The target is large ribosomal subunit protein uL29, from the Patescibacteria group.

Target sequence: MEMSELKNKSLSELHRSLGEMREELRELRFKVSERQLAQVRRVRALKRRIAQVLTAINHRAKAATKPAGQKS

Starting minibinder: SREEAERELREELRSIVFMILELVGIESPAIAREVRRMSAAQLTQAIGALVRILNAEPDDPEEEFRRFLRRLRAQ

Predicted structure:
Amino acid sequence: MEMSELKNKSLSELHRSLGEMREELRELRFKVSERQLAQVRRVRALKRRIAQVLTAINHRAKAATKPAGQKS
Amino acid sequence: SREEAERELREELRSIVFMILELVGIESPAIAREVRRMSAAQLTQAIGALVRILNAEPDDPEEEFRRFLRRLRAQ
Repeated sequence: MEMSELKNKSLSELHRSLGEMREELRELRFKVSERQLAQVRRVRALKRRIAQVLTAINHRAKAATKPAGQKS
Repeated sequence: SREEAERELREELRSIVFMILELVGIESPAIAREVRRMSAAQLTQAIGALVRILNAEPDDPEEEFRRFLRRLRAQ
């Protein structure tokens, strides 16, 4: 998923996406603990996608807390 | 109102932080108490710390987050 696509999503949409990724990560971790080692790369990739979504959330949060009329 | 929007933002960010703390395996009640007191700006900084923890995959994520908390208190 591209960062530009994430920037177009609302905070609520990003939060919902995090919840879905959390459930997917839980499933993948269970498979790893059962010795399905092929899933280790998928766990790592999903963690990176979660980090991207969190970064987009911070951009939304910073925009929401900026005082009106202040721009630099 | 602006005050309601800021409270709702803070609450949503706090929920997100708790979700990610769970994901990385941080279950400390002391950390949870610290997070509950955070402003929206501080929660945004905590999310940044959690992004770094997710990407770095440190051996001890809780200690890394505690380092962030010490830095936050020094501001």

All structures and binding effects described here are predicted by computer models, and none is an experimental finding.

## Ile16 to serine

The first mutant has serine in place of Ile16, which sits in the binder's first helix against the target's His15, Leu18 and Ile57. It is predicted to bind far worse than the starting design, which remains the reference, the best design so far. Serine forms a hydrogen bond with His15, but the packing disappears, and the binder's Glu12 loses its contacts too. A small polar side chain probably leaves this largely hydrophobic spot underfilled.

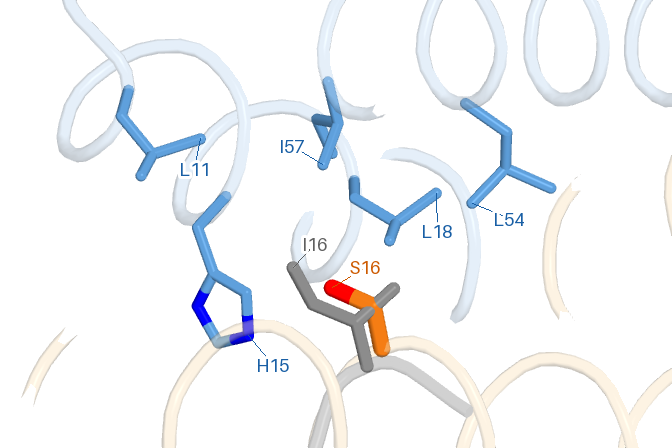
Serine (orange) in place of the binder's Ile16 (gray), with target residues in blue, including His15, Leu18 and Ile57. Here and below, any dashes link polar atoms that lie close in one sampled model; a bond that most other predictions lack is treated as absent in the text.

## Glu22 to tryptophan

Further along that helix, Glu22 forms a salt bridge with the target's Arg22. With tryptophan in place of Glu22, predicted binding is sharply reduced. The ring lies against the target's Arg22 and Arg26, but the salt bridge is gone. Packing seems a poor substitute for a negative charge on this arginine-rich surface.

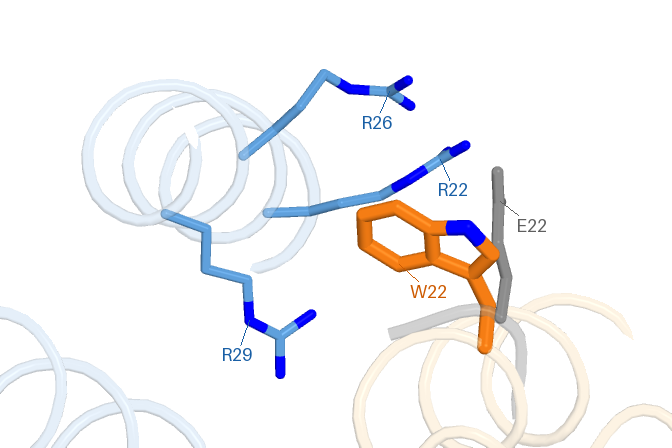
Tryptophan in place of Glu22, beside the target's Arg22, Arg26 and Arg29.

## Leu23 to isoleucine

Next comes isoleucine in place of Leu23, a first-helix residue that touches the target's Arg22 and Leu25 and makes a backbone hydrogen bond with Arg29. This mutant is predicted to bind better and becomes the reference. Isoleucine keeps those interactions and adds the target's Ile50. Branching closer to the backbone may suit this hydrophobic patch, although contacts also shift elsewhere: the binder's Ser15 and Met19 pick up His15, while its Thr44 lets go of Asn58.

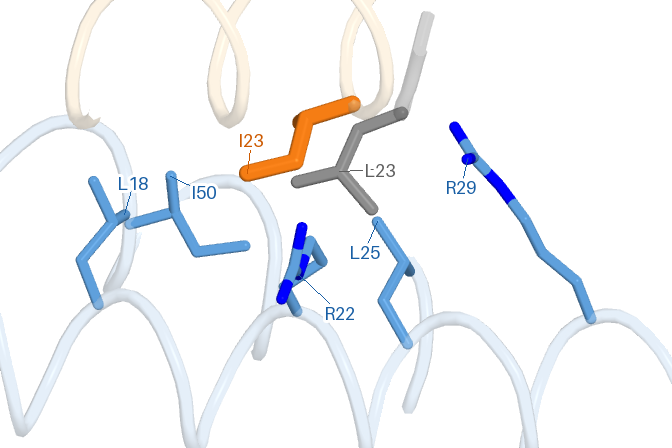
Isoleucine in place of Leu23, with the target's Arg22, Leu25, Arg29 and Ile50.

## Leu9 to aspartate

Early in the first helix, the reference's Leu9 rests on the target's Ala64. Aspartate in place of Leu9 gives a mutant predicted to bind worse. The new residue makes no lasting contact with the target. The likely cost is a negative charge beside a nonpolar patch, perhaps compounded by aspartate's low tendency to form helices.

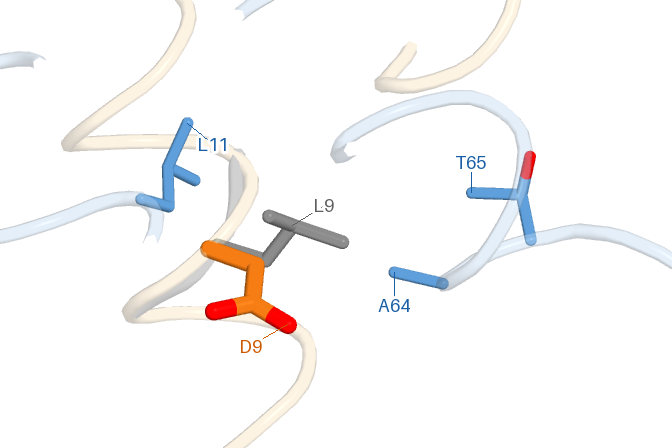
Aspartate in place of Leu9, near the target's Leu11, Ala64 and Thr65.

## Glu12 to tyrosine

One turn along, the binder's Glu12 packs against the target's Leu11 and His15 and forms hydrogen bonds with Ser12 and His15. Tyrosine in place of Glu12 reduces predicted binding. It holds on to His15 but loses Leu11 and Ser12, and the binder's Ile16 comes away from His15 and Ile57. The bulky ring may be disturbing the packing next door.

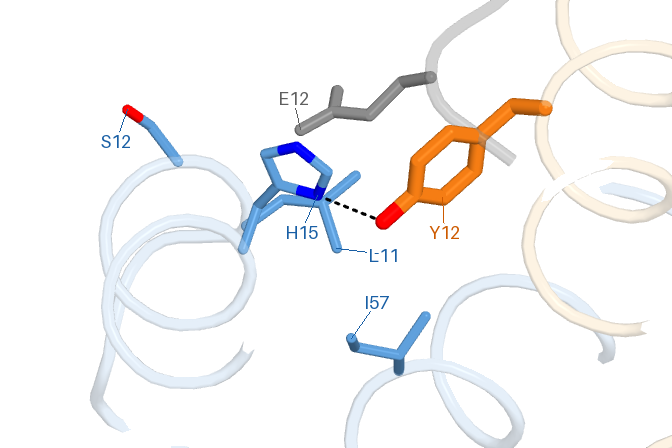
Tyrosine in place of Glu12, with the target's Leu11, Ser12, His15 and Ile57.

## Glu12 to leucine

Leucine in place of Glu12 puts a purely nonpolar side chain where the reference both packs and makes hydrogen bonds. Predicted binding is essentially unchanged, so the reference keeps glutamate. Leucine still touches the target's Leu11 and His15, suggesting that the hydrogen bonds are dispensable when this packing survives.

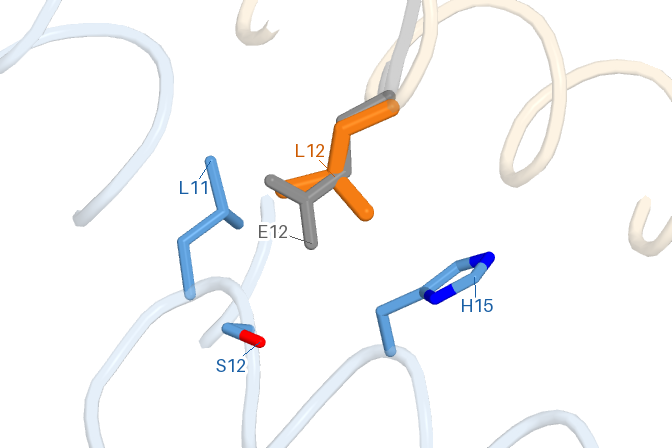
Leucine in place of Glu12, next to the target's Leu11, Ser12 and His15.

## Glu12 to glutamine

Glutamine in place of Glu12 presents the target's Leu11, Ser12 and His15 with a similar shape but no charge. The mutant is predicted to bind about as well as the reference and is set aside. Glutamine retains the packing on Leu11 and His15 and the hydrogen bond to Ser12. Fit appears to matter more here than charge.

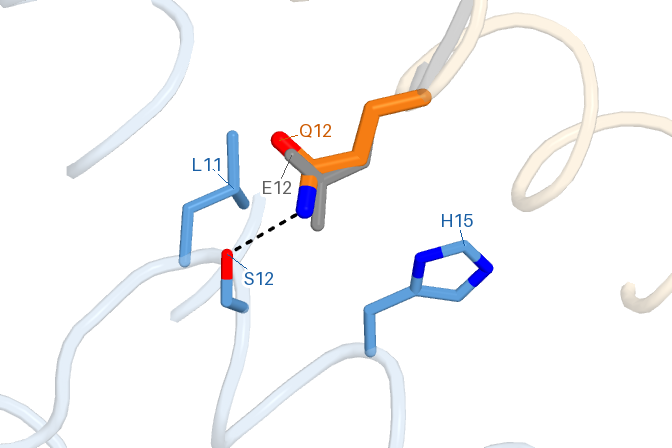
Glutamine in place of Glu12, facing the target's Leu11, Ser12 and His15.

## Leu54 to phenylalanine

In the binder's third helix, Leu54 lies against the target's Ile50 and Ala51. With phenylalanine in place of Leu54, predicted binding is improved, and this mutant takes over as the reference. The ring keeps both contacts and also reaches the target's Lys47 and Leu54, while the binder's Ile23 gives up Ile50. A broad, flat side chain probably covers this hydrophobic stretch more fully. Further away, the binder's Thr44 gains a hydrogen bond to Thr65.

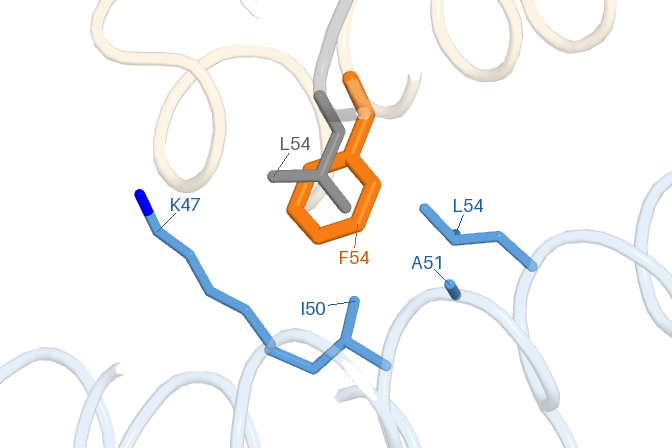
Phenylalanine in place of the binder's Leu54, with the target's Lys47, Ile50, Ala51 and Leu54.

## Phe54 to isoleucine

This mutant carries isoleucine in place of Phe54, the ring spanning the target's Lys47, Ile50, Ala51 and Leu54. It is predicted to bind worse, so phenylalanine stays. Isoleucine only grazes Ala51 and Leu54, and although the binder's Ile23 regains Ile50, that does not make up the difference. The position seems to need reach as well as hydrophobicity.

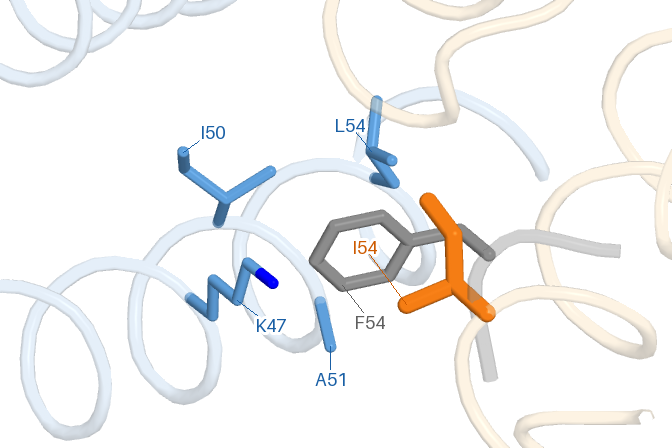
Isoleucine in place of Phe54, opposite the target's Lys47, Ile50, Ala51 and Leu54.

## Ala40 to leucine

Ala40, in the binder's third helix, just brushes the target's Thr65. Leucine in place of Ala40 makes no real difference to predicted binding and is not kept. The longer side chain does pack against Thr65, but the binder's Ile47 loses the target's Ile57. The changes may cancel, or contact with this loop residue may be worth little.

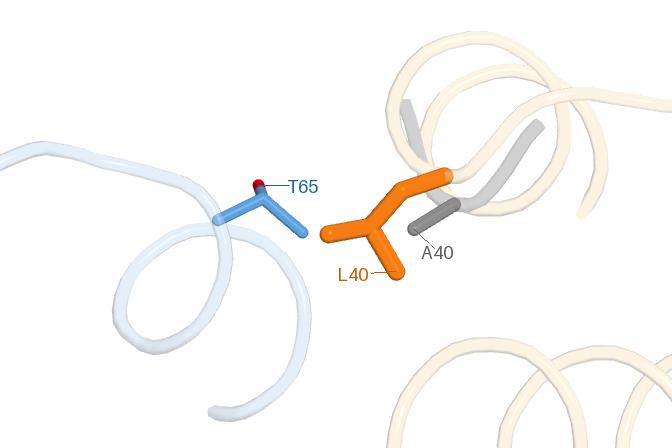
Leucine in place of Ala40, beside the target's Thr65.

## Gly48 to arginine

The next substitution is arginine in place of Gly48, a third-helix residue in only faint contact with the target's Asn58. Predicted binding holds level, and the reference stands. Despite its length, arginine engages Asn58 no more closely than glycine does, so it probably points mostly into solvent.

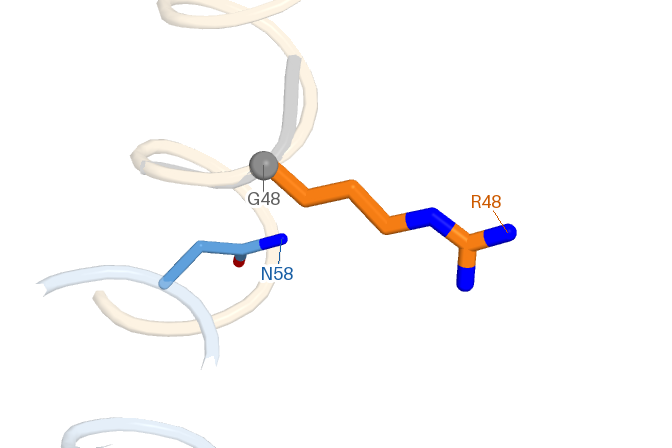
Arginine in place of Gly48, near the target's Asn58.

## Leu9 to phenylalanine

Back in the first helix, phenylalanine in place of Leu9 enlarges the side chain that meets the target's Ala64. This mutant is predicted to bind much like the reference and is not carried forward. The ring touches the target's Leu11 as well as Ala64, while the binder's Leu13 loses Ala61. The extra bulk seems to redistribute the packing with little net gain.

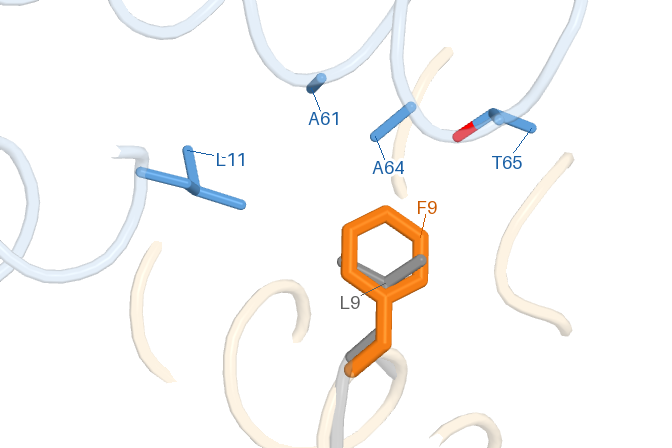
Phenylalanine in place of Leu9, with the target's Leu11, Ala61, Ala64 and Thr65.

## Glu57 to proline

Glu57 lies in the loop after the binder's third helix. It forms salt bridges with the target's Arg44 and Lys47 in the starting design, but has only a glancing contact with Lys47 in the reference. Proline in place of Glu57 leaves predicted binding about the same, and glutamate is retained. Proline has no consistent contact with the target, which suggests that the glutamate contributes little in the reference.

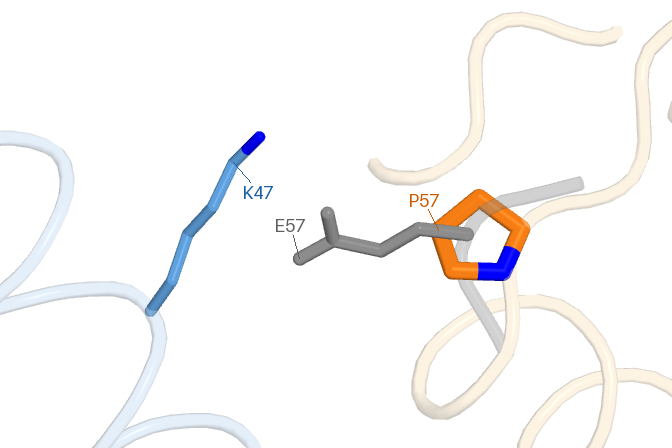
Proline in place of Glu57, near the target's Lys47.

## Phe54 to tryptophan

Tryptophan in place of Phe54 brings a larger ring to the patch formed by the target's Lys47, Ile50, Ala51 and Leu54. Predicted binding is comparable, so the reference keeps phenylalanine. Tryptophan covers the same residues and adds a hydrogen bond to the backbone of Lys47. Either ring appears large enough, and the new bond may only repay the cost of taking a polar group out of water.

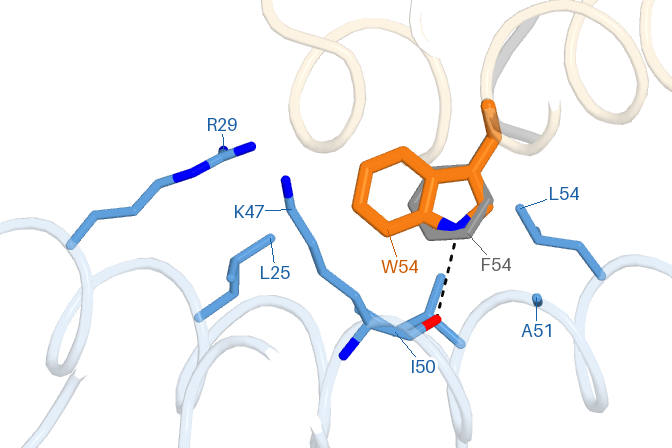
Tryptophan in place of Phe54, with target residues including Lys47, Ile50, Ala51 and Leu54.

## Ile16 to tryptophan

In the reference, the binder's Ile16 nestles against the target's Leu11, His15 and Ile57. The mutant with tryptophan in place of Ile16 is predicted to bind far worse. Its ring keeps these contacts and adds the target's Leu14 and Leu18, but the binder's Glu12 loses its hydrogen bonds. Since leucine at position 12 manages without those bonds, crowding is the likelier explanation. Together with the serine result, this points to a site with tight limits on size.

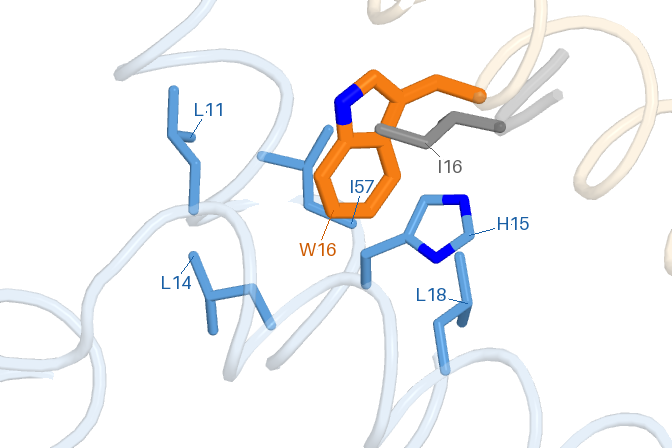
Tryptophan in place of Ile16, among the target's Leu11, Leu14, His15, Leu18 and Ile57.

## Leu9 to threonine

Here the binder has threonine in place of Leu9, shortening the side chain that rests on the target's Ala64. There is no appreciable change in predicted binding, and leucine stays. Like aspartate, threonine makes no persistent contact with the target. The Ala64 contact therefore looks expendable, and aspartate's penalty more likely comes from its charge or its effect on the helix.

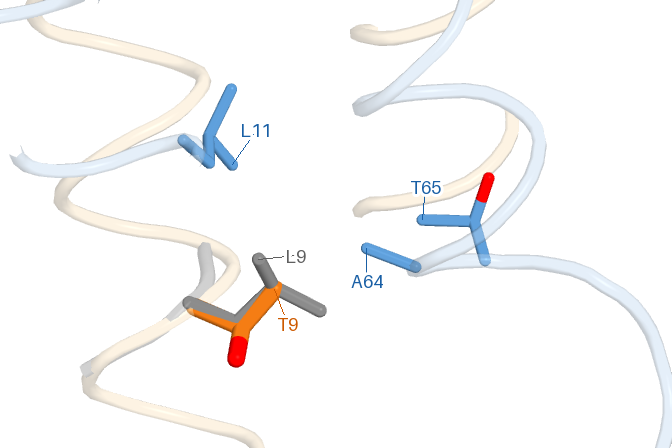
Threonine in place of Leu9, near the target's Leu11, Ala64 and Thr65.

## Arg66 to leucine

Arg66, in the binder's fourth helix, has no regular contact with the target. With leucine in place of Arg66, predicted binding is effectively unchanged, and the substitution is dropped. Leucine does not engage the target either, so the position is probably too remote to matter.

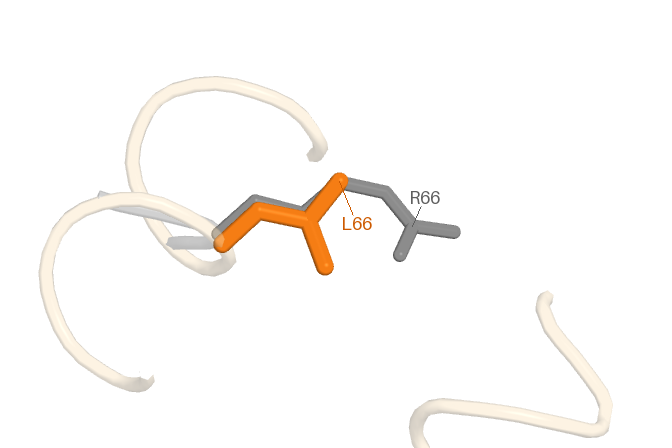
Leucine in place of Arg66, with no target residue close enough to be drawn.

## Leu13 to phenylalanine

Phenylalanine in place of Leu13 alters a first-helix contact with the target's Ala61. The mutant is predicted to bind neither better nor worse and is not adopted. The ring keeps Ala61 and extends to the target's Leu11 and Thr65, but the binder's Leu9 loses Ala64 and its Ile47 loses Ile57. Gains at one position may again be offset at others.

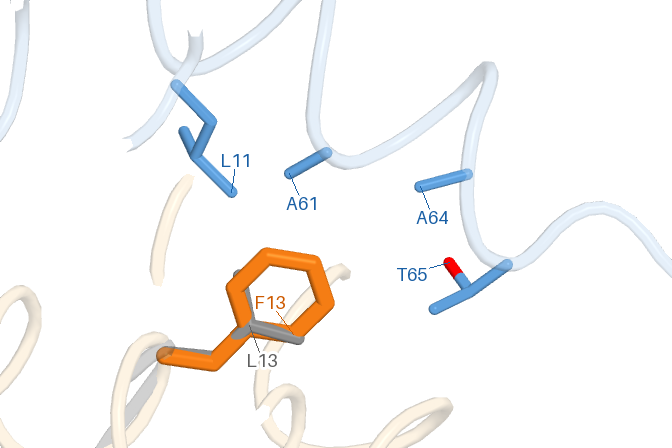
Phenylalanine in place of Leu13, with the target's Leu11, Ala61, Ala64 and Thr65.

## Thr44 to asparagine

In the binder's third helix, Thr44 packs against the target's Ala61 and Lys62 and forms a hydrogen bond with Thr65. Asparagine in place of Thr44 leaves predicted binding roughly where it is, so threonine remains. Asparagine reproduces these interactions, suggesting that either small polar residue can do the job.

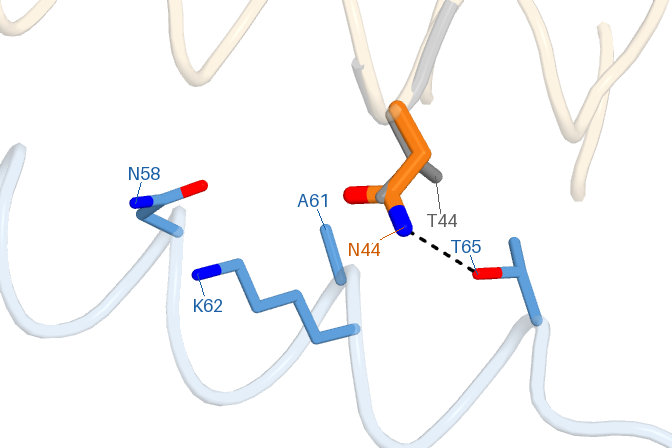
Asparagine in place of Thr44, with the target's Asn58, Ala61, Lys62 and Thr65.

## What this target wants

The best design overall carries two substitutions, isoleucine in place of Leu23 and phenylalanine in place of Leu54. It is predicted to bind far better than the starting design, and its interface is modelled with confidence.

Final sequence: SREEAERELREELRSIVFMILEIVGIESPAIAREVRRMSAAQLTQAIGALVRIFNAEPDDPEEEFRRFLRRLRAQ

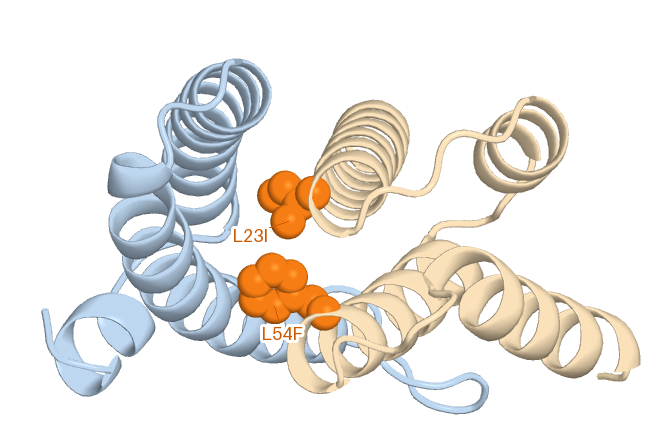
The final complex, with the target in pale blue, the binder in pale orange and the side chains that differ from the start as orange spheres.

The predictions favor a closely fitted hydrophobic surface on the binder's first and third helices. Position 16 prefers a medium-sized side chain, isoleucine, against the target's Leu11, His15 and Ile57. Position 23 does better with isoleucine than leucine beside the target's Leu25. Position 54 calls for an aromatic ring, phenylalanine or tryptophan, across the target's Lys47, Ile50, Ala51 and Leu54. The binder's Met19, Ile20, Ile47 and Val51 fill out this surface, though their preferences are untested.

Among the polar residues, the predictions favor keeping the binder's Glu22, which pairs with the target's Arg22 and Arg26 in the final design. Position 12 accepts glutamate, glutamine or leucine, all of which pack against the target's Leu11 and His15, and position 44 accepts threonine or asparagine. Extra bulk at binder positions 9, 13, 40 and 48 brings no predicted gain.

The changes to avoid, by these predictions, are a small polar or very large residue at binder position 16, trading the salt bridge at 22 for a ring, a short branched side chain at 54, tyrosine at 12 and aspartate at 9.